User: The target is the putative polyhydroxyalkanoic acid system protein (PHA_gran_rgn) from Thermotogae.

Target sequence: MKELRVHVVHKLGLSEARRRLEEKMGELMEQYEGKFTLESTWKDNTLLFKLAAMGVKTEGTLEIKDTTVTLSGTVPLVAIAFKKRIEESIKRDLEEILRV

Starting nanobody, numbered sequentially along the chain: QVQLQESGGGLVQAGGSLRLSCAASERTDNIMAFGWFRQGPGKEREFAAAIFGLGGRTYYADSVKGRFTISRDNDKNTVYLQMNSLKPDDTAVYYCAAALEFITGKYYRPSLYDYWGQGTQVTVSS

The two are predicted to dock like this:
């Protein structure tokens, strides 16, 4: 397993950034209902998560601060060749969610 | 530590409506989900509705789907259950609950929830 890390700067503040991210998580859980499992808990303003889909398991953290959001997680060995593309896609999505 | 207090219960005729409120005693930043459960006379406590996150996804038991709506006011640290088209079978003590951990597919289980309110009685007469 290799580690994936995406870092995004924003101007929303902690509470609004967290609200938008939780809202997006809820939308994704509805859109893909029954196709994955998610276990998650907050430790302060860091979301600890475990995600399982299609027999693949990954885990990581989503750290939310006043001006930054940092996603860290594991990349399955089967997907390692696409790590950069995955990171770029996640970064674009996070930038869109966190846009003023 | 979070304390939950339900309100809004009472006696209502069949076909009527009630709105339950659940006030949290403290900030709820670490709460992943809130749920409403109910326990009718001589019955086990059963799931009614749940809400994920600060304004997120809602879940309903089949028996209340389309009639009940769970919602959350983040500014007031309050969760609501709007109950419409009430039936005598909806008669129960309604409990608000809060979970520190969220697990897909397990939100209907009382064991997921860490904090519980005292309950509020809802009685639906014919």

Model: All structures and outcomes here are computed, not measured, with each design judged at its predicted interface.

User: What does M32P do in the binder's CDR1?

Model: M32 rests against target S40, T41, W42 and L47. The variant is a far poorer predicted binder, so the starting design remains the template. No reliable pose emerges; proline probably sacrifices packing and constrains the loop.

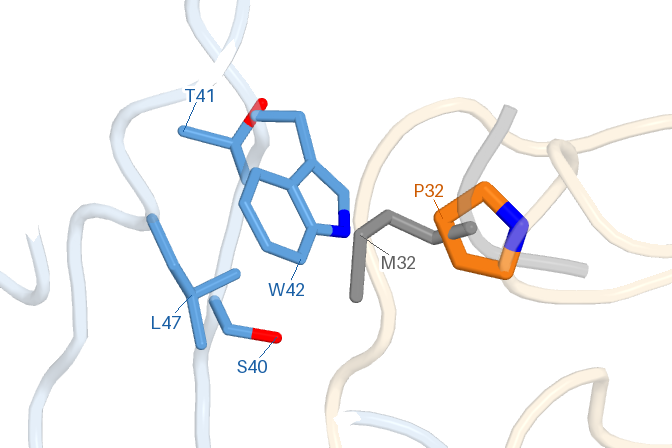
M32P beside target S40, T41, W42 and L47, with the old side chain gray, the new one orange and target residues blue. Each close-up shows one of several predicted models, with close polar atoms joined by dashes; only those that persist from model to model count as bonds in the text.

User: And L54Y in CDR2?

Model: L54 touches target R19 and makes a backbone hydrogen bond to E22. Tyrosine gives a better predicted binder, which becomes the template. Its ring lies against target E22, M25 and M29, and it hydrogen bonds to S40, suggesting that this patch suits an aromatic with a polar tip.

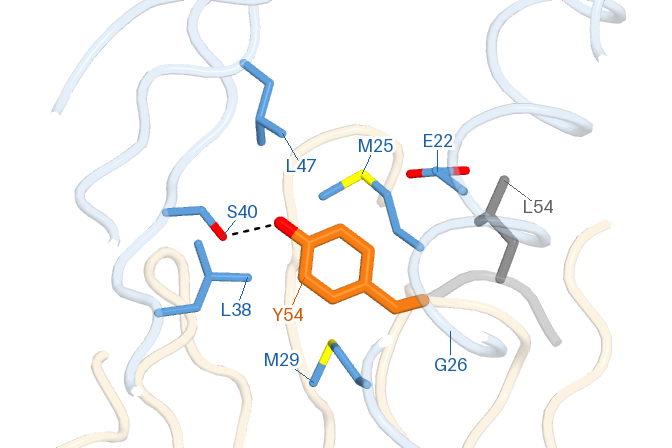
L54Y near target E22, M25, M29 and S40, with the old binder overlaid on the new pose.

User: What about Y54D with L100F?

Model: Y54 holds those contacts, while binder L100 has a backbone hydrogen bond to target T41. The pair makes a far poorer predicted binder, with no dependable pose. Aspartate may be repelled by target E22, though either change could be responsible.

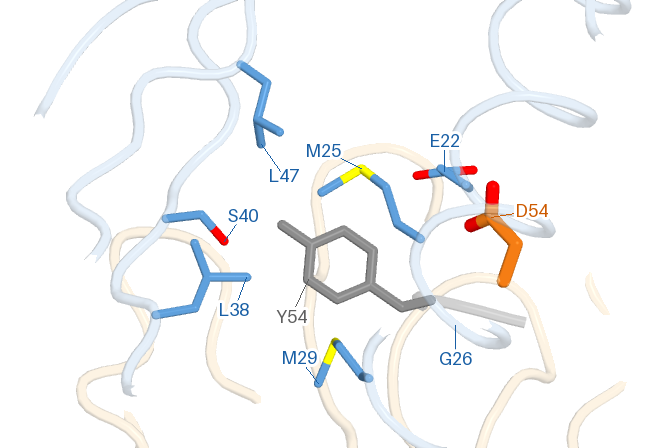
Y54D overlaid on the earlier pose, near target E22, M25, M29 and S40.

User: How does G53N fare?

Model: G53 only grazes target E22. Predicted binding is about the same, and the template keeps glycine. Asparagine finds no lasting contact, which may explain the indifference, although binder N30 now meets target W42.

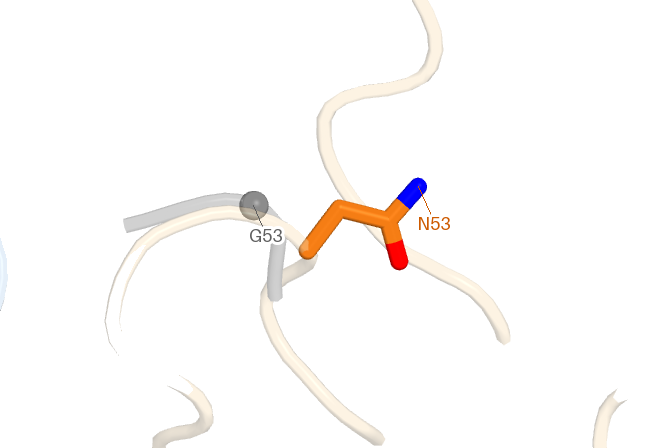
G53N, with no target residue near enough to draw.

User: What happens with F102E in CDR3?

Model: F102 sits against target M29 and L38 and pairs backbones with S40. This is a far poorer predicted binder that cannot be placed with confidence. A carboxylate is probably ill suited to those hydrophobic neighbours.

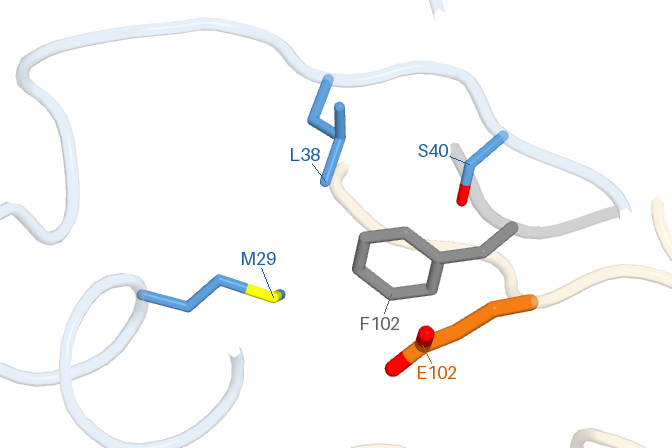
F102E overlaid on the earlier pose, beside target M29, L38 and S40.

User: And G55I, I103R and T104I together?

Model: G55 bonds to the backbone of target E22, and I103 touches target E39. T104 contacts target T37 and L38, hydrogen bonding to the L38 backbone through both its backbone and its hydroxyl. The result is a far poorer predicted binder without a reliable pose. Losing that hydroxyl or glycine's flexibility could matter, but neither is isolated.

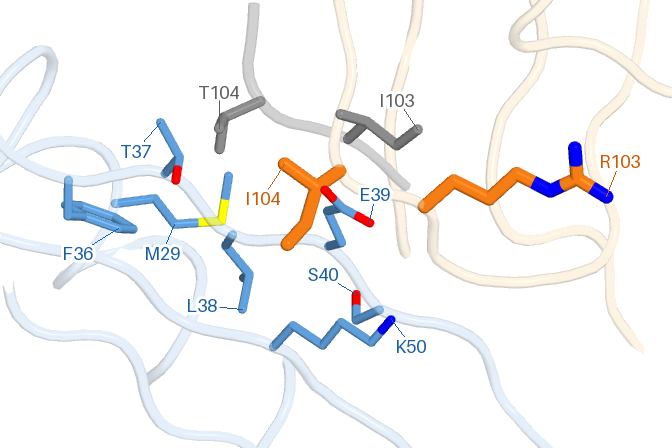
T104I and I103R overlaid on the earlier pose, near target T37, L38 and E39.

User: What of G53S, F102W and T104W?

Model: G53 brushes target E22, while F102 and T104 line the target's strand at S40 and L38. This variant is a far poorer predicted binder, and its placement is uncertain. Two tryptophans may be too bulky to let the backbones pair.

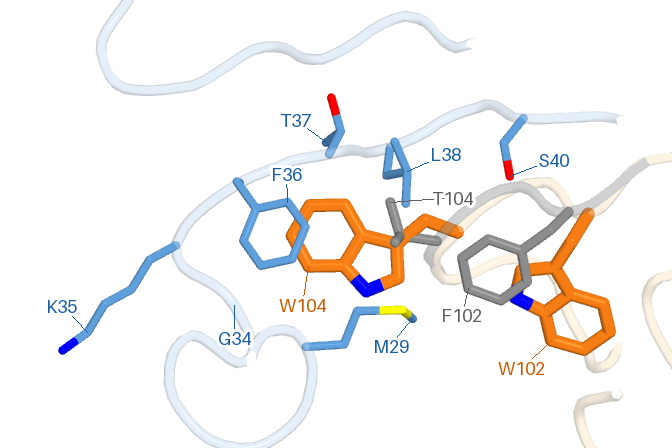
T104W and F102W overlaid on the earlier pose, near target M29, T37, L38 and S40.

User: What does E101R do?

Model: E101 lightly touches target S40 and T41. Arginine yields a better predicted binder and joins the template. It only skims target S40, so its contacts explain little. Removing a negative charge, which lies near target E39 in the starting design, plausibly helps.

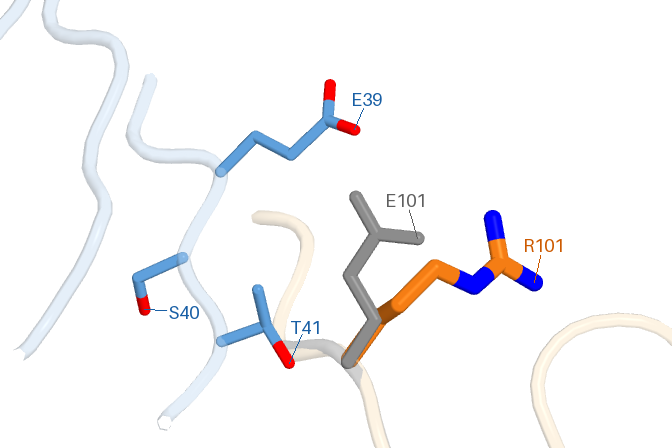
E101R beside target E39, S40 and T41.

User: How about D29E, N30T and G55P?

Model: D29 makes a backbone hydrogen bond to target R18, N30 touches target W42, and G55 bonds to target E22. Together the changes produce a far poorer predicted binder with no trustworthy pose. Proline lacks glycine's amide hydrogen and flexibility, making it a suspect, though the other changes may contribute.

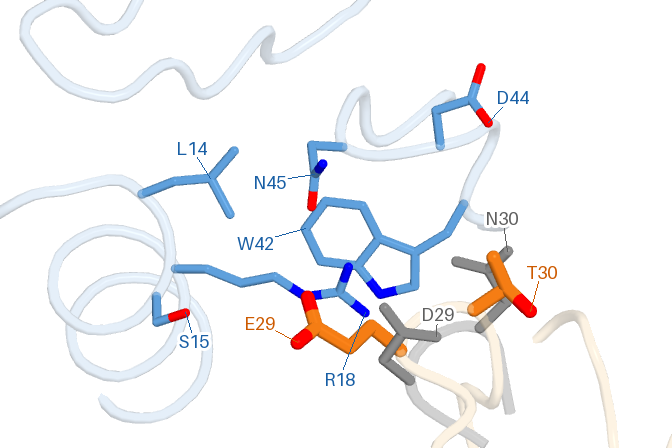
N30T and D29E near target R18, W42, D44 and N45.

User: And G53K?

Model: G53 still has only glancing contact with target E22. Lysine makes a poorer predicted binder. It lands near target R18, and binder Y54 loses its contacts with target M29 and S40. Since neutral asparagine is tolerated here, charge repulsion is a likely cause.

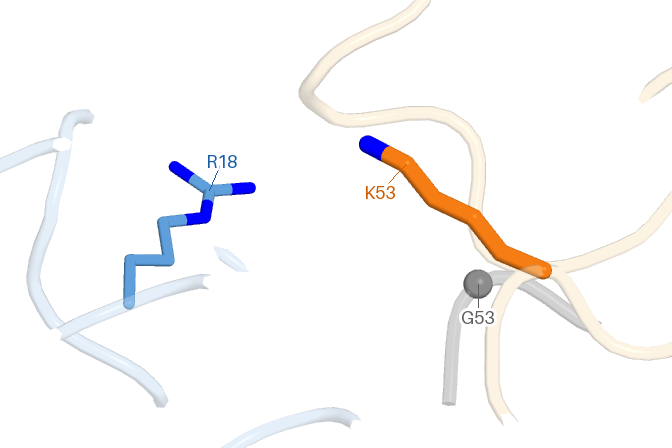
G53K beside target R18.

User: What comes of D29S?

Model: D29 reaches target R18 through a backbone hydrogen bond. The variant is a comparable predicted binder, so the template stands. Serine keeps that bond, presumably because it does not depend on the side chain.

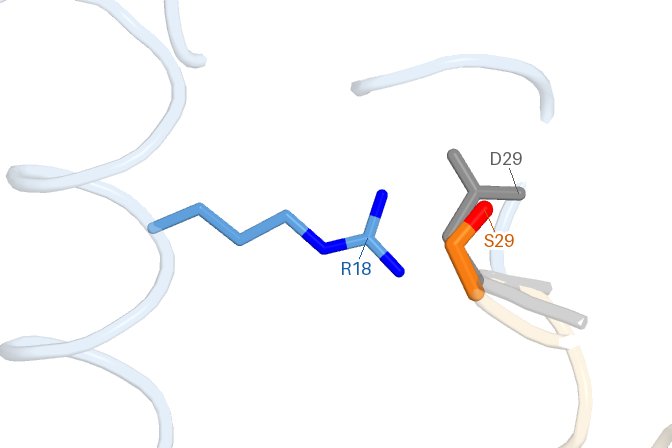
D29S beside target R18.

User: And F102Y?

Model: F102 lies on target M29 and L38, its backbone paired with S40. Predicted binding is essentially unchanged, and the template retains phenylalanine. Tyrosine preserves all those contacts, so its hydroxyl seems to be accommodated without adding much.

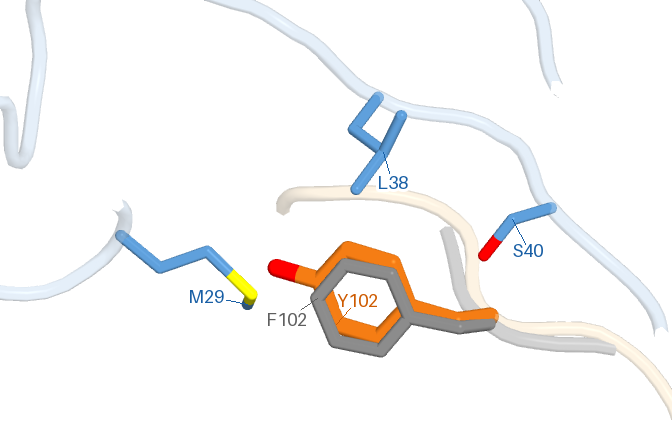
F102Y beside target M29, L38 and S40.

User: What about combining D29S, M32A and A33M?

Model: D29 bonds to target R18, M32 covers target S40, T41 and W42, and A33 has no steady contact. A better predicted binder results and becomes the template.

S29 keeps the bond and adds target D44, A32 just reaches target W42, and M33 has no stable partner. The pose shifts: binder I31 gains a backbone hydrogen bond to target R18, and the Y54 ring leaves target E22, M25 and M29 for S15 and R18. Shrinking residue 32 may permit this, but its effect cannot be separated from the others.

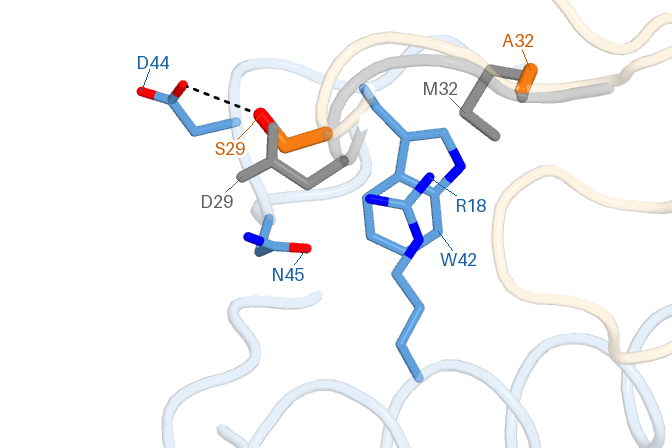
D29S and M32A near target R18, W42 and D44, with the old binder overlaid on the new pose.

User: How does Y54K compare?

Model: Y54 now leans on target S15 and R18, with a backbone hydrogen bond to E22. With lysine, the design is a far poorer predicted binder. K54 keeps that bond and touches target R19, but brings its charge close to R18. Binder I31 and G55 lose their backbone bonds to the target. Repulsion and the missing ring probably both count.

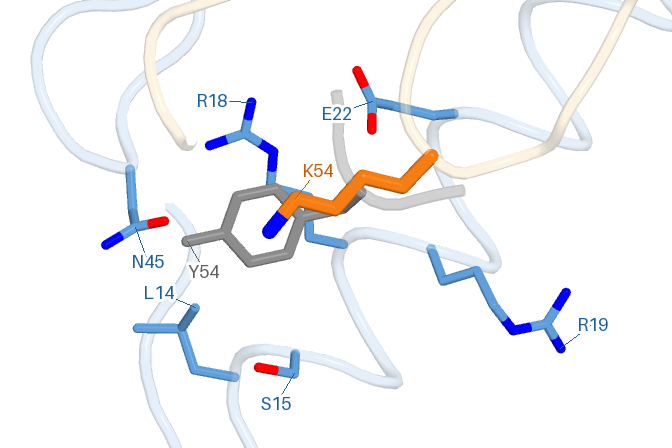
Y54K among target S15, R18, R19 and E22.

User: What does F102W do alone?

Model: F102 contacts target M29, L38 and S40. Tryptophan makes a far poorer predicted binder. It holds target L38 and S40 but loses M29, while binder T104 loses target T37. As tyrosine is tolerated, the larger double ring likely fits badly.

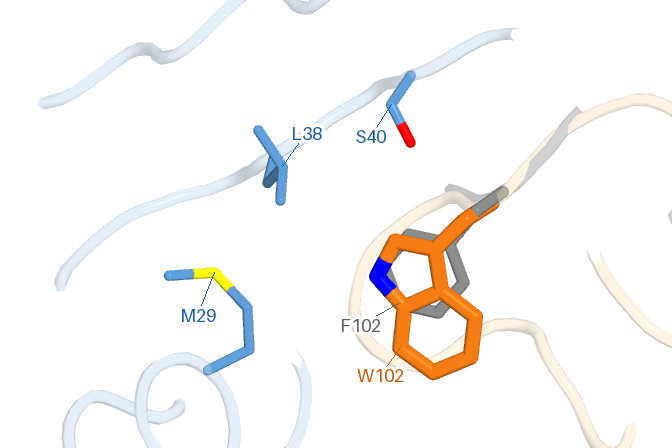
F102W beside target M29, L38 and S40.

User: And S29I with L100Q?

Model: S29 engages target R18 and D44, while L100 skims target S40, T41 and W42. This pair is a poorer predicted binder. I29 keeps its predecessor's contacts and adds target N45, and Q100 remains peripheral, so the contacts do not explain the decline.

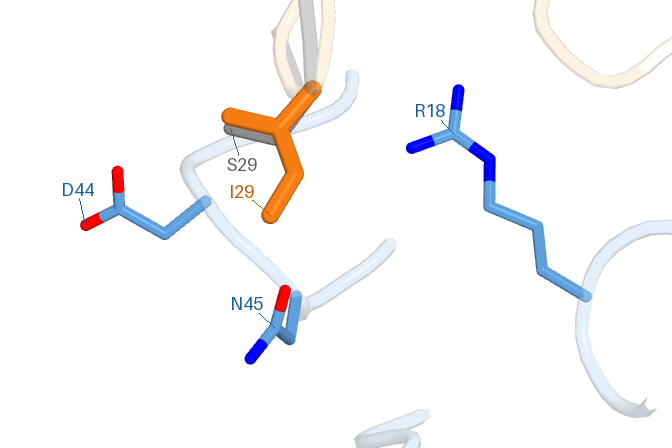
S29I beside target R18, D44 and N45.

User: What about R101I with F102Y?

Model: In this template R101 forms a salt bridge with target E39 and touches T41, while F102 meets target M29, L38 and S40. The variant is a better predicted binder and takes over as the template.

I101 rests on target T41 without the salt bridge, and Y102 keeps target L38 and S40. Binder T104 picks up target M29, and binder Y59 hydrogen bonds to target E30. Branched isoleucine may suit the neighbouring strand, but F102Y is neutral alone only on an earlier template, so the credit stays with the pair.

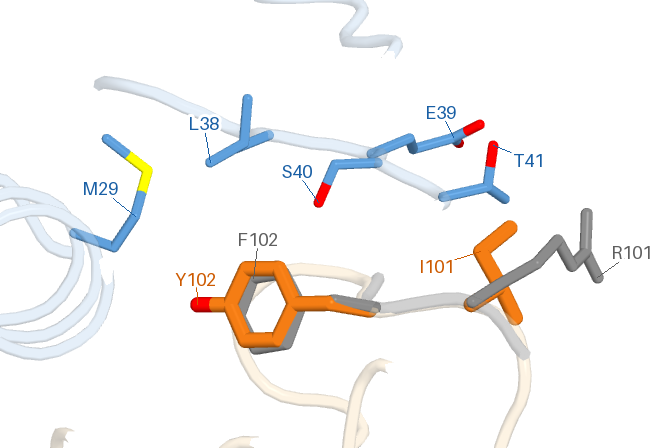
F102Y and R101I near target M29, L38, E39, S40 and T41.

User: And S29F, A32Q and Y54L?

Model: S29 contacts target R18 and D44, A32 grazes target W42, and the Y54 ring lies on target S15 and R18. These changes give a far poorer predicted binder. Q32 gains hydrogen bonds to target S40 and packs along S40 to W42, but F29 loses target D44 and L54 moves to target E22. Binder N30 and I31 lose their bonds to target D44 and R18, respectively. Those losses may outweigh the gains.

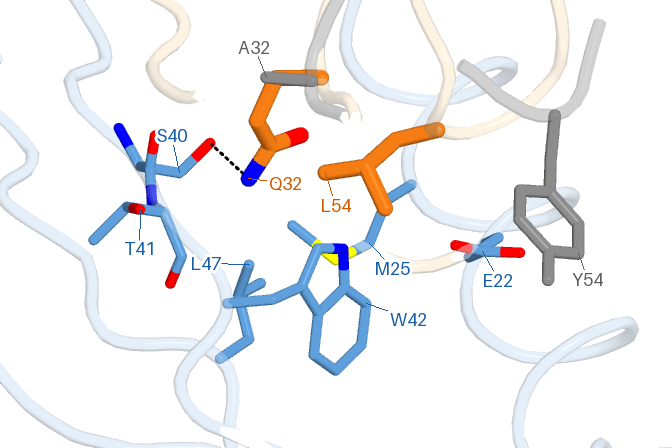
Y54L and A32Q near target E22, S40, T41 and W42, with the old binder overlaid on the new pose.

User: Which design is best overall?

Model: The template carrying D29S, M32A, A33M, L54Y, E101I and F102Y is a far better predicted binder than the start, with a confidently modelled interface.

Its sequence: QVQLQESGGGLVQAGGSLRLSCAASERTSNIAMFGWFRQGPGKEREFAAAIFGYGGRTYYADSVKGRFTISRDNDKNTVYLQMNSLKPDDTAVYYCAAALIYITGKYYRPSLYDYWGQGTQVTVSS

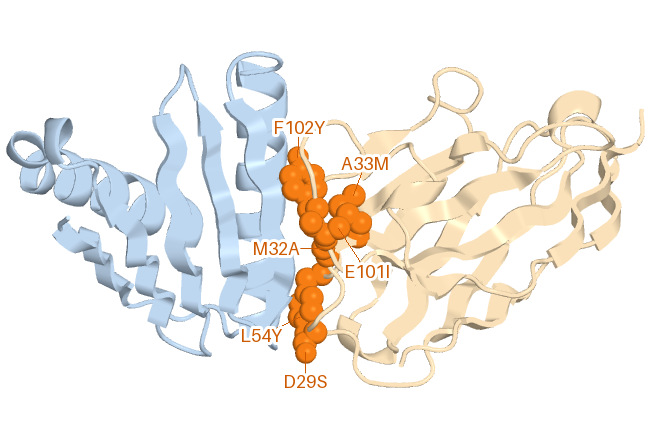
The whole final complex, with the target pale blue, the binder pale orange and side chains that differ from the start as orange spheres.

User: What does this target want from a binder?

Model: The predictions favor a CDR3 that pairs with the target's strand, binder 102 with target S40 and binder 104 with target L38. They prefer phenylalanine or tyrosine at 102, and the best design has threonine at 104, whose hydroxyl adds a bond, with isoleucines at 101 and 103 against target T41 and E39.

Along the target's helix, they favor binder tyrosine at 54, with F52 packing nearby and glycines 55 and 56 offering backbone bonds to target E22. Binder R57 pairs with the acidic target E23 and E30, and binder Y59 also bonds to E30. In CDR1, small residues at 29 and 32, together with M33, accompany a pose that engages target R18 and D44.

The predictions argue against binder lysine at 53 or 54 near target R18, proline at 32, glutamate at 101 or 102, and tryptophan at 102. Replacing binder G55 or T104 also looks risky, though that evidence comes only from combined changes.